Client: My target is a CsgH-like domain-containing protein from Nitrobacteraceae: MKCDIRTTAEDGLLRIEAVATAARPTTGSYRLVVTKNSTTGISENHQSGSFELSPGDETVLTTIILDGSARGHYRASLIVESGLGRSSCVSP

My starting design is a 66-residue minibinder: MVKIDNPNQDVTFTDKDGKKYKVKDPPGLSPGYPIYVYIDEDDRPYLVIEDRKTKKKKKVPFELIN

Predicted complex (target, then binder):
């Protein structure tokens, strides 16, 4: 079980993608926490859910979009759990 | 292929004065909706959520938490 967090800047926004990969068909759960620390305050976005994966290329579990001022001022933490194991990753 | 069941999203905001806010059960949320946190001219925080299918943006107010 592997996870990744991908960030892409587009049109003045910051896209954050939670990604998972499994070598075998599996079901599991994920939790994504994204915090943004700015001069106006701190926001914290918690997402969670269940998933079913087929083996293959990387799969995007969920996406969060922040405004462009989040660049350099955010942290994302992803945990993925399944019968194949547990994986965690952070960005940046 | 991915299949997502029972998605849940909670968003909180703490302003510069330490006041805490949360979004009450925002309608229609699912993985992939954009989330923006803004402060309006009345110092009230809000989210902007974009419906992925219609591309319409929706303003969702935060509720103050003691």
């Amino acid at each position: 079980m592997k996870c990744d967090i991908r960030t892409t800047a587009e049109d003045g926004l910051l896209r954050i993608e939670a990604v998972a990969t499994a070598a075998r068909p599996t079901t599991g759960s994920y939790r994504l926490v994204v915090t943004k620390n700015s001069t106006t305050g701190i926001s914290e976005n918690h997402q969670s859910g269940s998933f079913e994966l087929s083996p293959g290329d990387e799969t995007v579990l969920t996406t969060i979009i922040l405004d462009g001022s989040a660049r350099g001022h955010y942290r994302a933490s992803l945990i993925v759990e399944s019968g194949l194991g547990r994986s965690s990753c952070v960005s940046p | 292929m991915v299949k997502i069941d029972n998605p849940n999203q909670d968003v909180t905001f703490t302003d510069k004065d330490g006041k805490k806010y949360k979004v009450k059960d925002p309608p229609g949320l699912s993985p992939g909706y954009p989330i923006y946190v803004y402060i309006d001219e009345d110092d009230r925080p809000y989210l902007v959520i974009e419906d992925r299918k219609t591309k319409k943006k929706k303003k969702v107010p935060f509720e103050l938490i003691n």

How does it sit?

Consultant: The binder's first strand pairs backbone to backbone with the target's Ile42 to Glu52. Along it, binder Ile4 rests on target Phe51 and Leu61, Gln9 on target Asn45 and Gln47, and Phe13 on target Thr40 to Ser43. The binder's third strand adds contacts through Ile35, Val37 and Ile39. All structures and binding changes here are computed, not measured.

Client: Can I order the binder with N8Y, T12K and V37Y without worrying about losing binding?

Consultant: No, predicted binding drops. Tyr8 loses the backbone hydrogen bond to target Ser48, position 37 moves from target Ser43 to Ile65, and the pose shifts. The bulky rings may not fit the original arrangement.

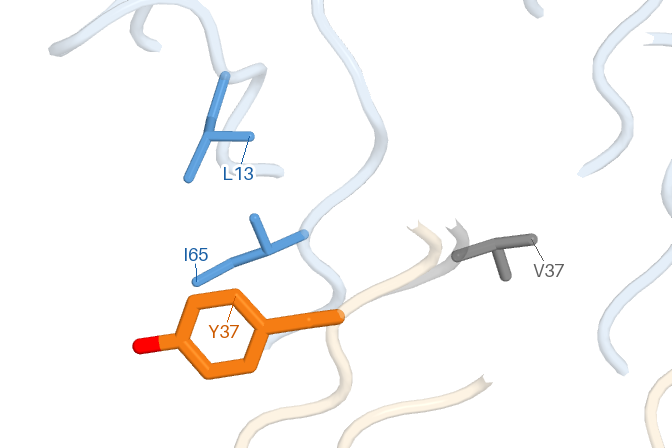
V37Y near target Leu13 and Ile65, with the old binder overlaid on the new pose, the old side chain gray, the new orange and target residues blue. Throughout, dashed lines are the polar contacts of just the one model drawn; the description keeps to bonds found in a majority of the models.

Client: Suppose someone swaps in N8Q, Q9K and I39T. Is that an upgrade?

Consultant: No, a predicted downgrade. Lys9 still touches target Gln47 but loses glutamine's hydrogen bond to it, and the smaller Thr39 lets go of target Thr40. Either loss could matter.

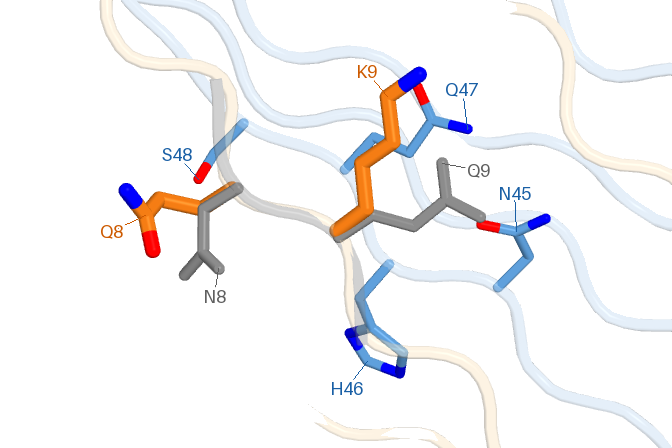
Q9K and N8Q beside target Asn45 to Ser48.

Client: Does binding survive M1S and Q9Y intact?

Consultant: Yes, it is predicted to stay about the same. Ser1 keeps the backbone bond to target Ser54. Tyr9 lies against target Gln47 without the hydrogen bond, so a ring's broad surface may compensate.

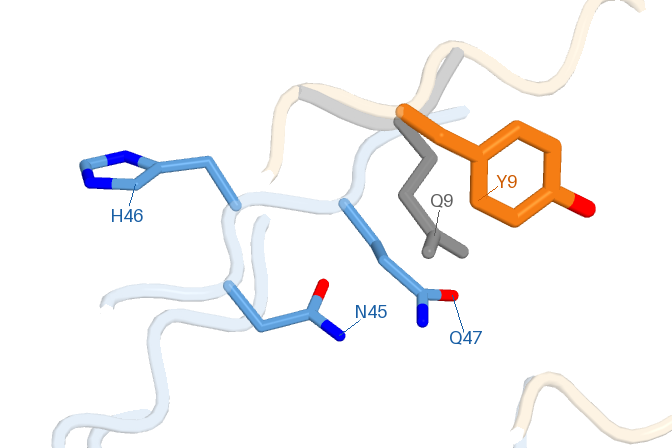
Q9Y beside target Asn45, His46 and Gln47.

Client: Do D10Y and K16Q help or hurt?

Consultant: Neither, in the predictions. Tyr10 adds packing and a hydrogen bond to target His46, while Gln16 trades a backbone bond with target Thr40 for side-chain contacts there and at neighboring Thr39. The extra contacts bring no clear gain, and the start remains the best design so far.

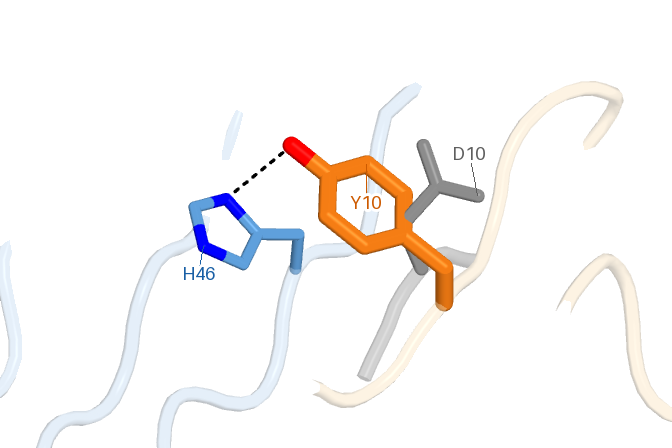
D10Y beside target His46.

Client: Is the I4V, T12S, F13G mutant worth pursuing?

Consultant: No, it is predicted to bind far worse, with no reliable placement on the target. Trimming Ile4 and removing the Phe13 ring plausibly weakens packing at both ends of the paired strand.

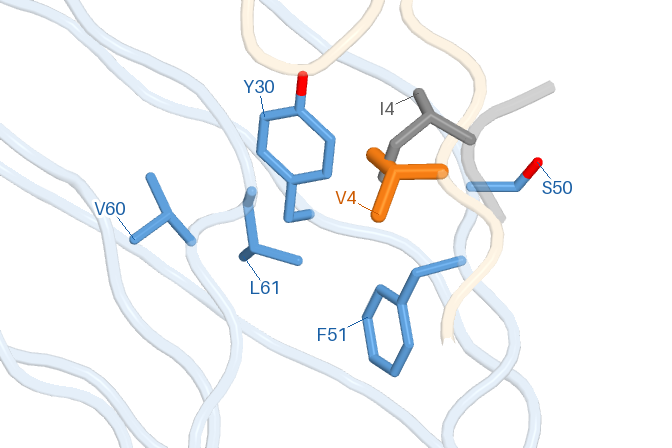
I4V near target Tyr30, Phe51 and Leu61.

Client: T14V, P27R and I35V would impair recognition of the target. True?

Consultant: True, predicted recognition suffers. Val14 keeps its backbone bond to target Ile42, and position 27 has no lasting contact either way. Val35 loses the backbone bond to target Ile65 and only grazes target Thr63, suggesting a looser third strand.

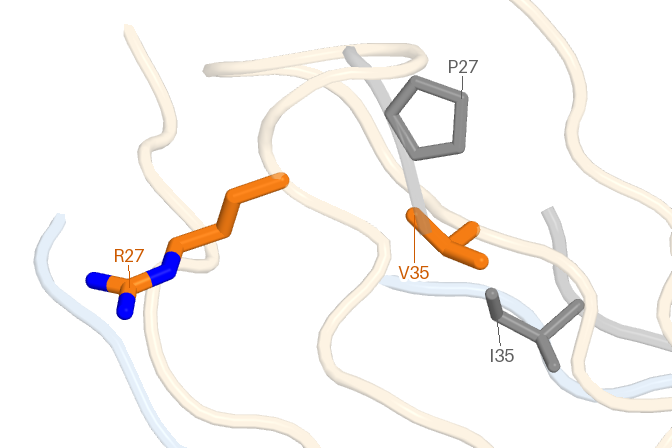
I35V and P27R, with the old binder overlaid on the new pose.

Client: Can I order N8E with P34M without losing binding?

Consultant: Yes, expected binding holds steady. Glu8 keeps the backbone bond to target Ser48. Met34 settles against target Leu13 and Ile65, where proline only brushes the latter, but binder Arg52 nears target Arg15. Repulsion may offset the added packing.

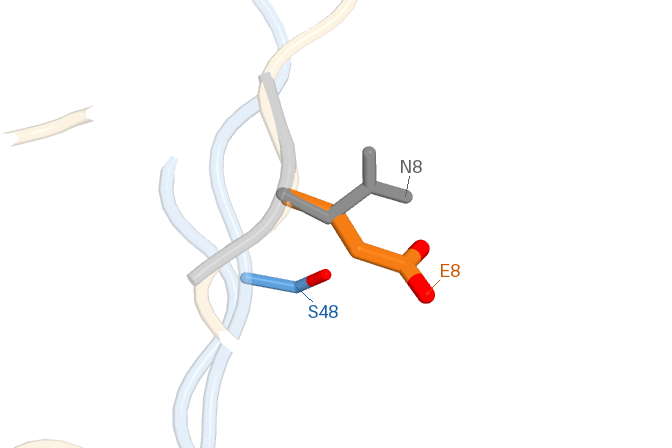
N8E beside target Ser48.

Client: Would swapping in T12K, F13A and I35V be an upgrade?

Consultant: No, a predicted downgrade, with no trustworthy pose to read contacts from. Alanine probably cannot cover target Thr40 to Ser43 as Phe13 does, though the other mutations also appear in earlier losing mutants.

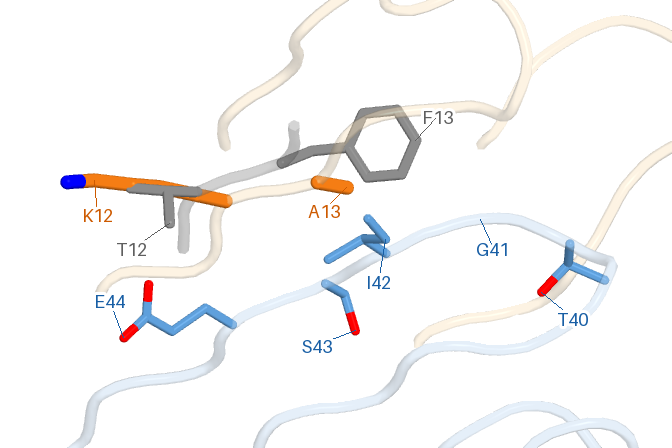
F13A and T12K along target Thr40 to Glu44.

Client: Does binding survive Q9I and F13H?

Consultant: Yes, and it is predicted to improve. Ile9 stays against target Gln47 without glutamine's hydrogen bond. His13 keeps a ring on target Gly41 and Ser43 while hydrogen-bonding to the target backbone at Thr40 and Ile42, which phenylalanine's ring cannot do. That may explain the gain, and both mutations carry forward.

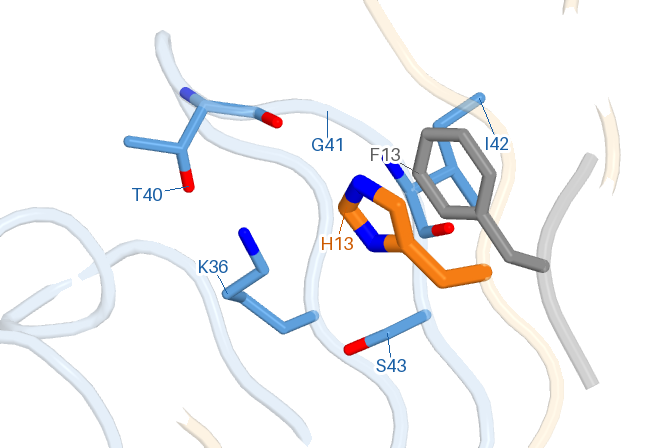
F13H near target Lys36 and Thr40 to Ser43.

Client: From there, do I9Q, H13F and R44K help or hurt?

Consultant: They hurt predicted binding. Phe13 covers the same patch but gives up histidine's hydrogen bonds, and Gln9 still touches target Gln47. Binder position 44 stays off the target, so the reversions are the likelier cause.

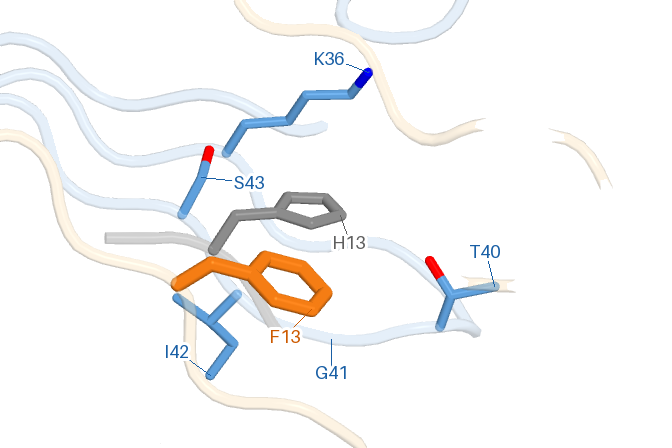
H13F near target Lys36 and Thr40 to Ser43.

Client: Is the I9F, D10I, Y38L mutant worth pursuing?

Consultant: Yes, it is predicted to bind better, becoming the best design so far. Phe9 keeps the packing on target Gln47, and Ile10, a good strand former, keeps the backbone bond to target His46. Leu38, like tyrosine, makes only glancing contact. Binder Asn6 gains hydrogen bonds to target Tyr30 and Gln47, so the strand may be better seated.

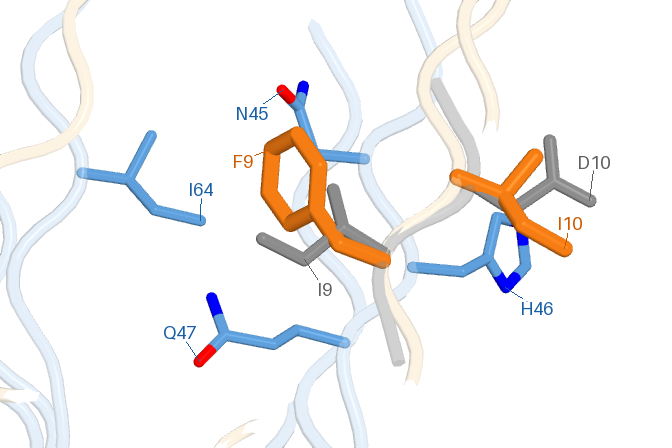
I9F and D10I near target Asn45, His46, Gln47 and Ile64.

Client: H13W with L38N would impair recognition. True?

Consultant: True, the predicted loss is large. Trp13 lies on target Gly41 to Ser43 but lacks histidine's bond to the backbone of target Thr40. Asn38 brushes only target Asp67, giving up leucine's light hydrophobic contacts, and binder Asn6 loses target Gln47. A larger ring may not replace a well-placed polar one.

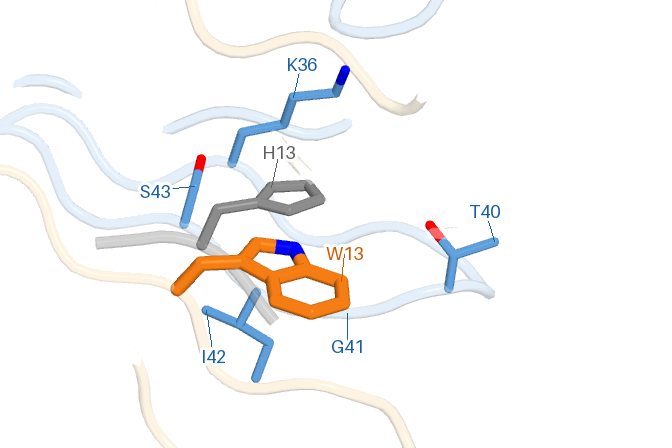
H13W near target Lys36 and Thr40 to Ser43.

Client: Can I order K16L, I35R and V37Y without losing binding?

Consultant: No, predicted binding drops sharply. In the best design so far, Ile35 and Val37 pair with the target backbone at Thr63, Ile65 and Asp67. Arg35 and Tyr37 lose those bonds, and Arg35 brings positive charge near target Arg15. That probably outweighs the closer contact of Leu16 with target Thr40.

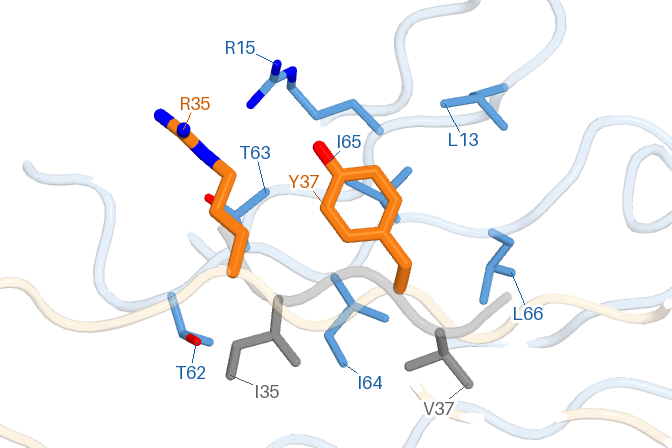
I35R and V37Y near target Leu13, Arg15 and Thr62 to Leu66.

Client: Suppose someone swaps in M1G and V11I. An upgrade?

Consultant: Yes, a predicted upgrade, and both carry forward. Gly1 adds a backbone-to-backbone bond with target Ser54, perhaps through its flexibility, while Ile11 rests on target Asn45 as valine does. These small contact changes don't fully explain the gain.

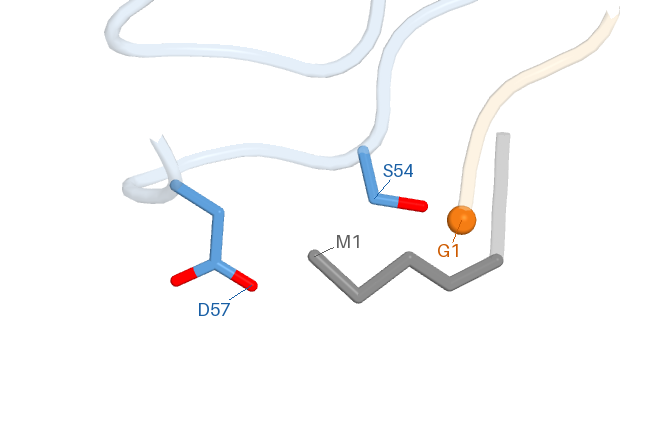
M1G near target Ser54 and Asp57.

Client: Does binding survive T12N, H13V and V37F intact?

Consultant: No, it is predicted to weaken greatly. Asn12 and Phe37 keep their backbone pairing, and Phe37 even adds contact with target Asn45 and Ile64. Val13 loses the hydrogen bond to target Thr40 and scarcely reaches the surface, making it the likeliest cause.

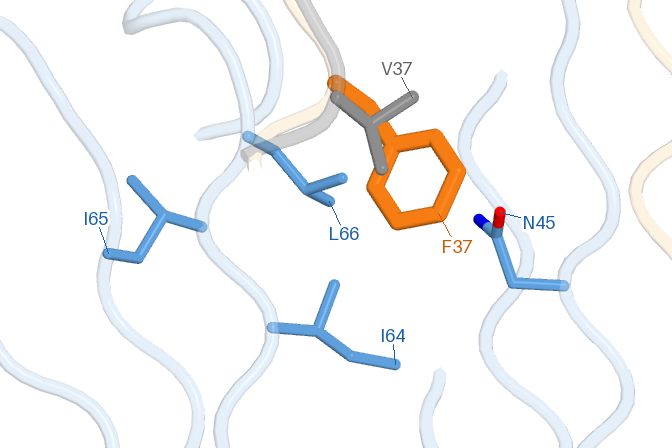
V37F near target Asn45 and Ile64 to Leu66.

Client: Do D5P, V37E and L38S help or hurt?

Consultant: They hurt predicted binding badly. Pro5, lacking an amide hydrogen, loses the pairing with target Ser50. Glu37 gains a salt bridge to target Lys36 and a hydrogen bond to target Ser43, but abandons valine's pairing and packing along target Ile65 to Asp67. Ser38 only skims that aspartate. Both strands seem unsettled.

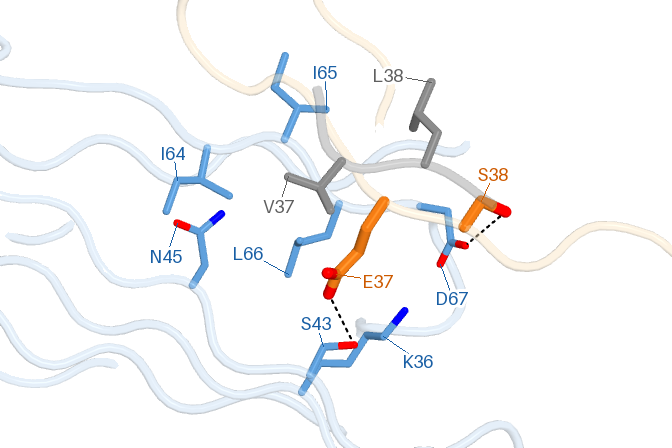
V37E and L38S near target Lys36, Ser43 and Ile64 to Asp67.

Client: Is the I4M, F9R, I39T mutant worth pursuing?

Consultant: No, it is predicted to bind far worse. Arg9 adds a hydrogen bond to target Gln47, but Met4 leaves target Phe51 and Leu61, and Thr39 hardly reaches target Thr40. Binder Asp5 and Val37 also lose backbone bonds, suggesting that the isoleucines help hold the strands in place.

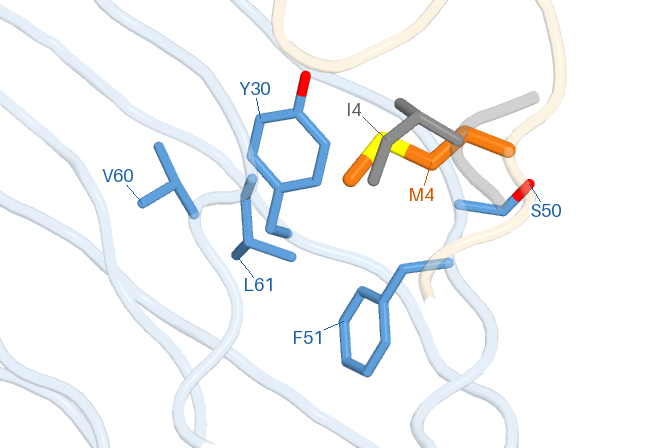
I4M near target Tyr30, Ser50, Phe51 and Leu61.

Client: P7Q, I11Q and T12Q would impair recognition. True?

Consultant: Not true; predicted recognition improves, and all three are kept. Where proline makes slight contact, Gln7 pairs with target Ser48 and hydrogen-bonds to target Ser50. Gln11 retains isoleucine's packing and adds hydrogen bonds to the target's Ser43, Asn45 and Glu44 backbone, while Gln12 preserves its pairing. Amide side chains appear to suit this polar face.

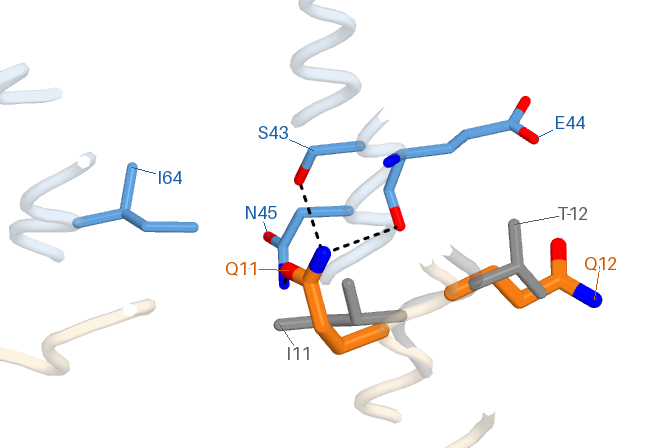
I11Q and T12Q near target Ser43, Glu44, Asn45 and Ile64.

Client: Which design is best overall?

Consultant: That mutant, predicted to bind far better than the start, with a confidently modelled interface. It carries M1G, P7Q, Q9F, D10I, V11Q, T12Q, F13H and Y38L: GVKIDNQNFIQQHTDKDGKKYKVKDPPGLSPGYPIYVLIDEDDRPYLVIEDRKTKKKKKVPFELIN

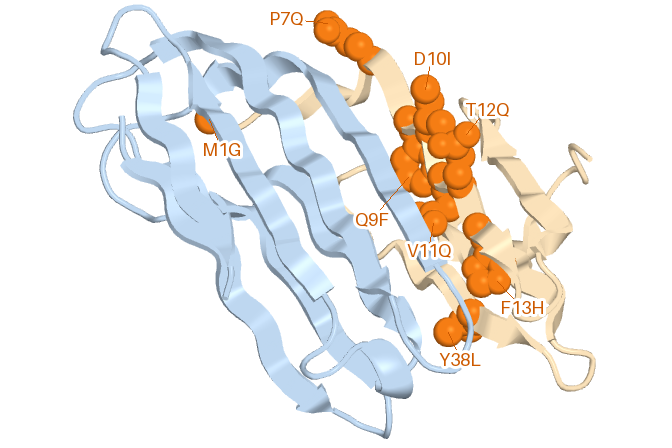
The final complex, with the target pale blue, the binder pale orange and side chains that differ from the start as orange spheres.

Client: So what does this target want from a binder?

Consultant: The predictions favor backbone pairing along two target stretches, Ile42 to Glu52 and Thr63 to Asp67. Because the mutations come in groups, individual preferences are inferences.

On the binder's first strand, they favor Ile4 against target Leu61, an uncharged residue such as Phe9 over target Gln47, and hydrogen-bonding glutamines at 7 and 11. Position 13 does best with histidine, a compact ring that can bond to the target backbone. On the third strand, they favor branched hydrophobic residues: Ile35 in the pairing, Val37 against target Ile64 and Leu66, and Ile39 against target Thr40.

They disfavor small residues or tryptophan at binder position 13, proline at 5, replacing the isoleucines at 4, 35 or 39, a ring or negative charge at 37, and small polar residues at 38. New side-chain contacts look like a poor trade when they cost backbone pairing.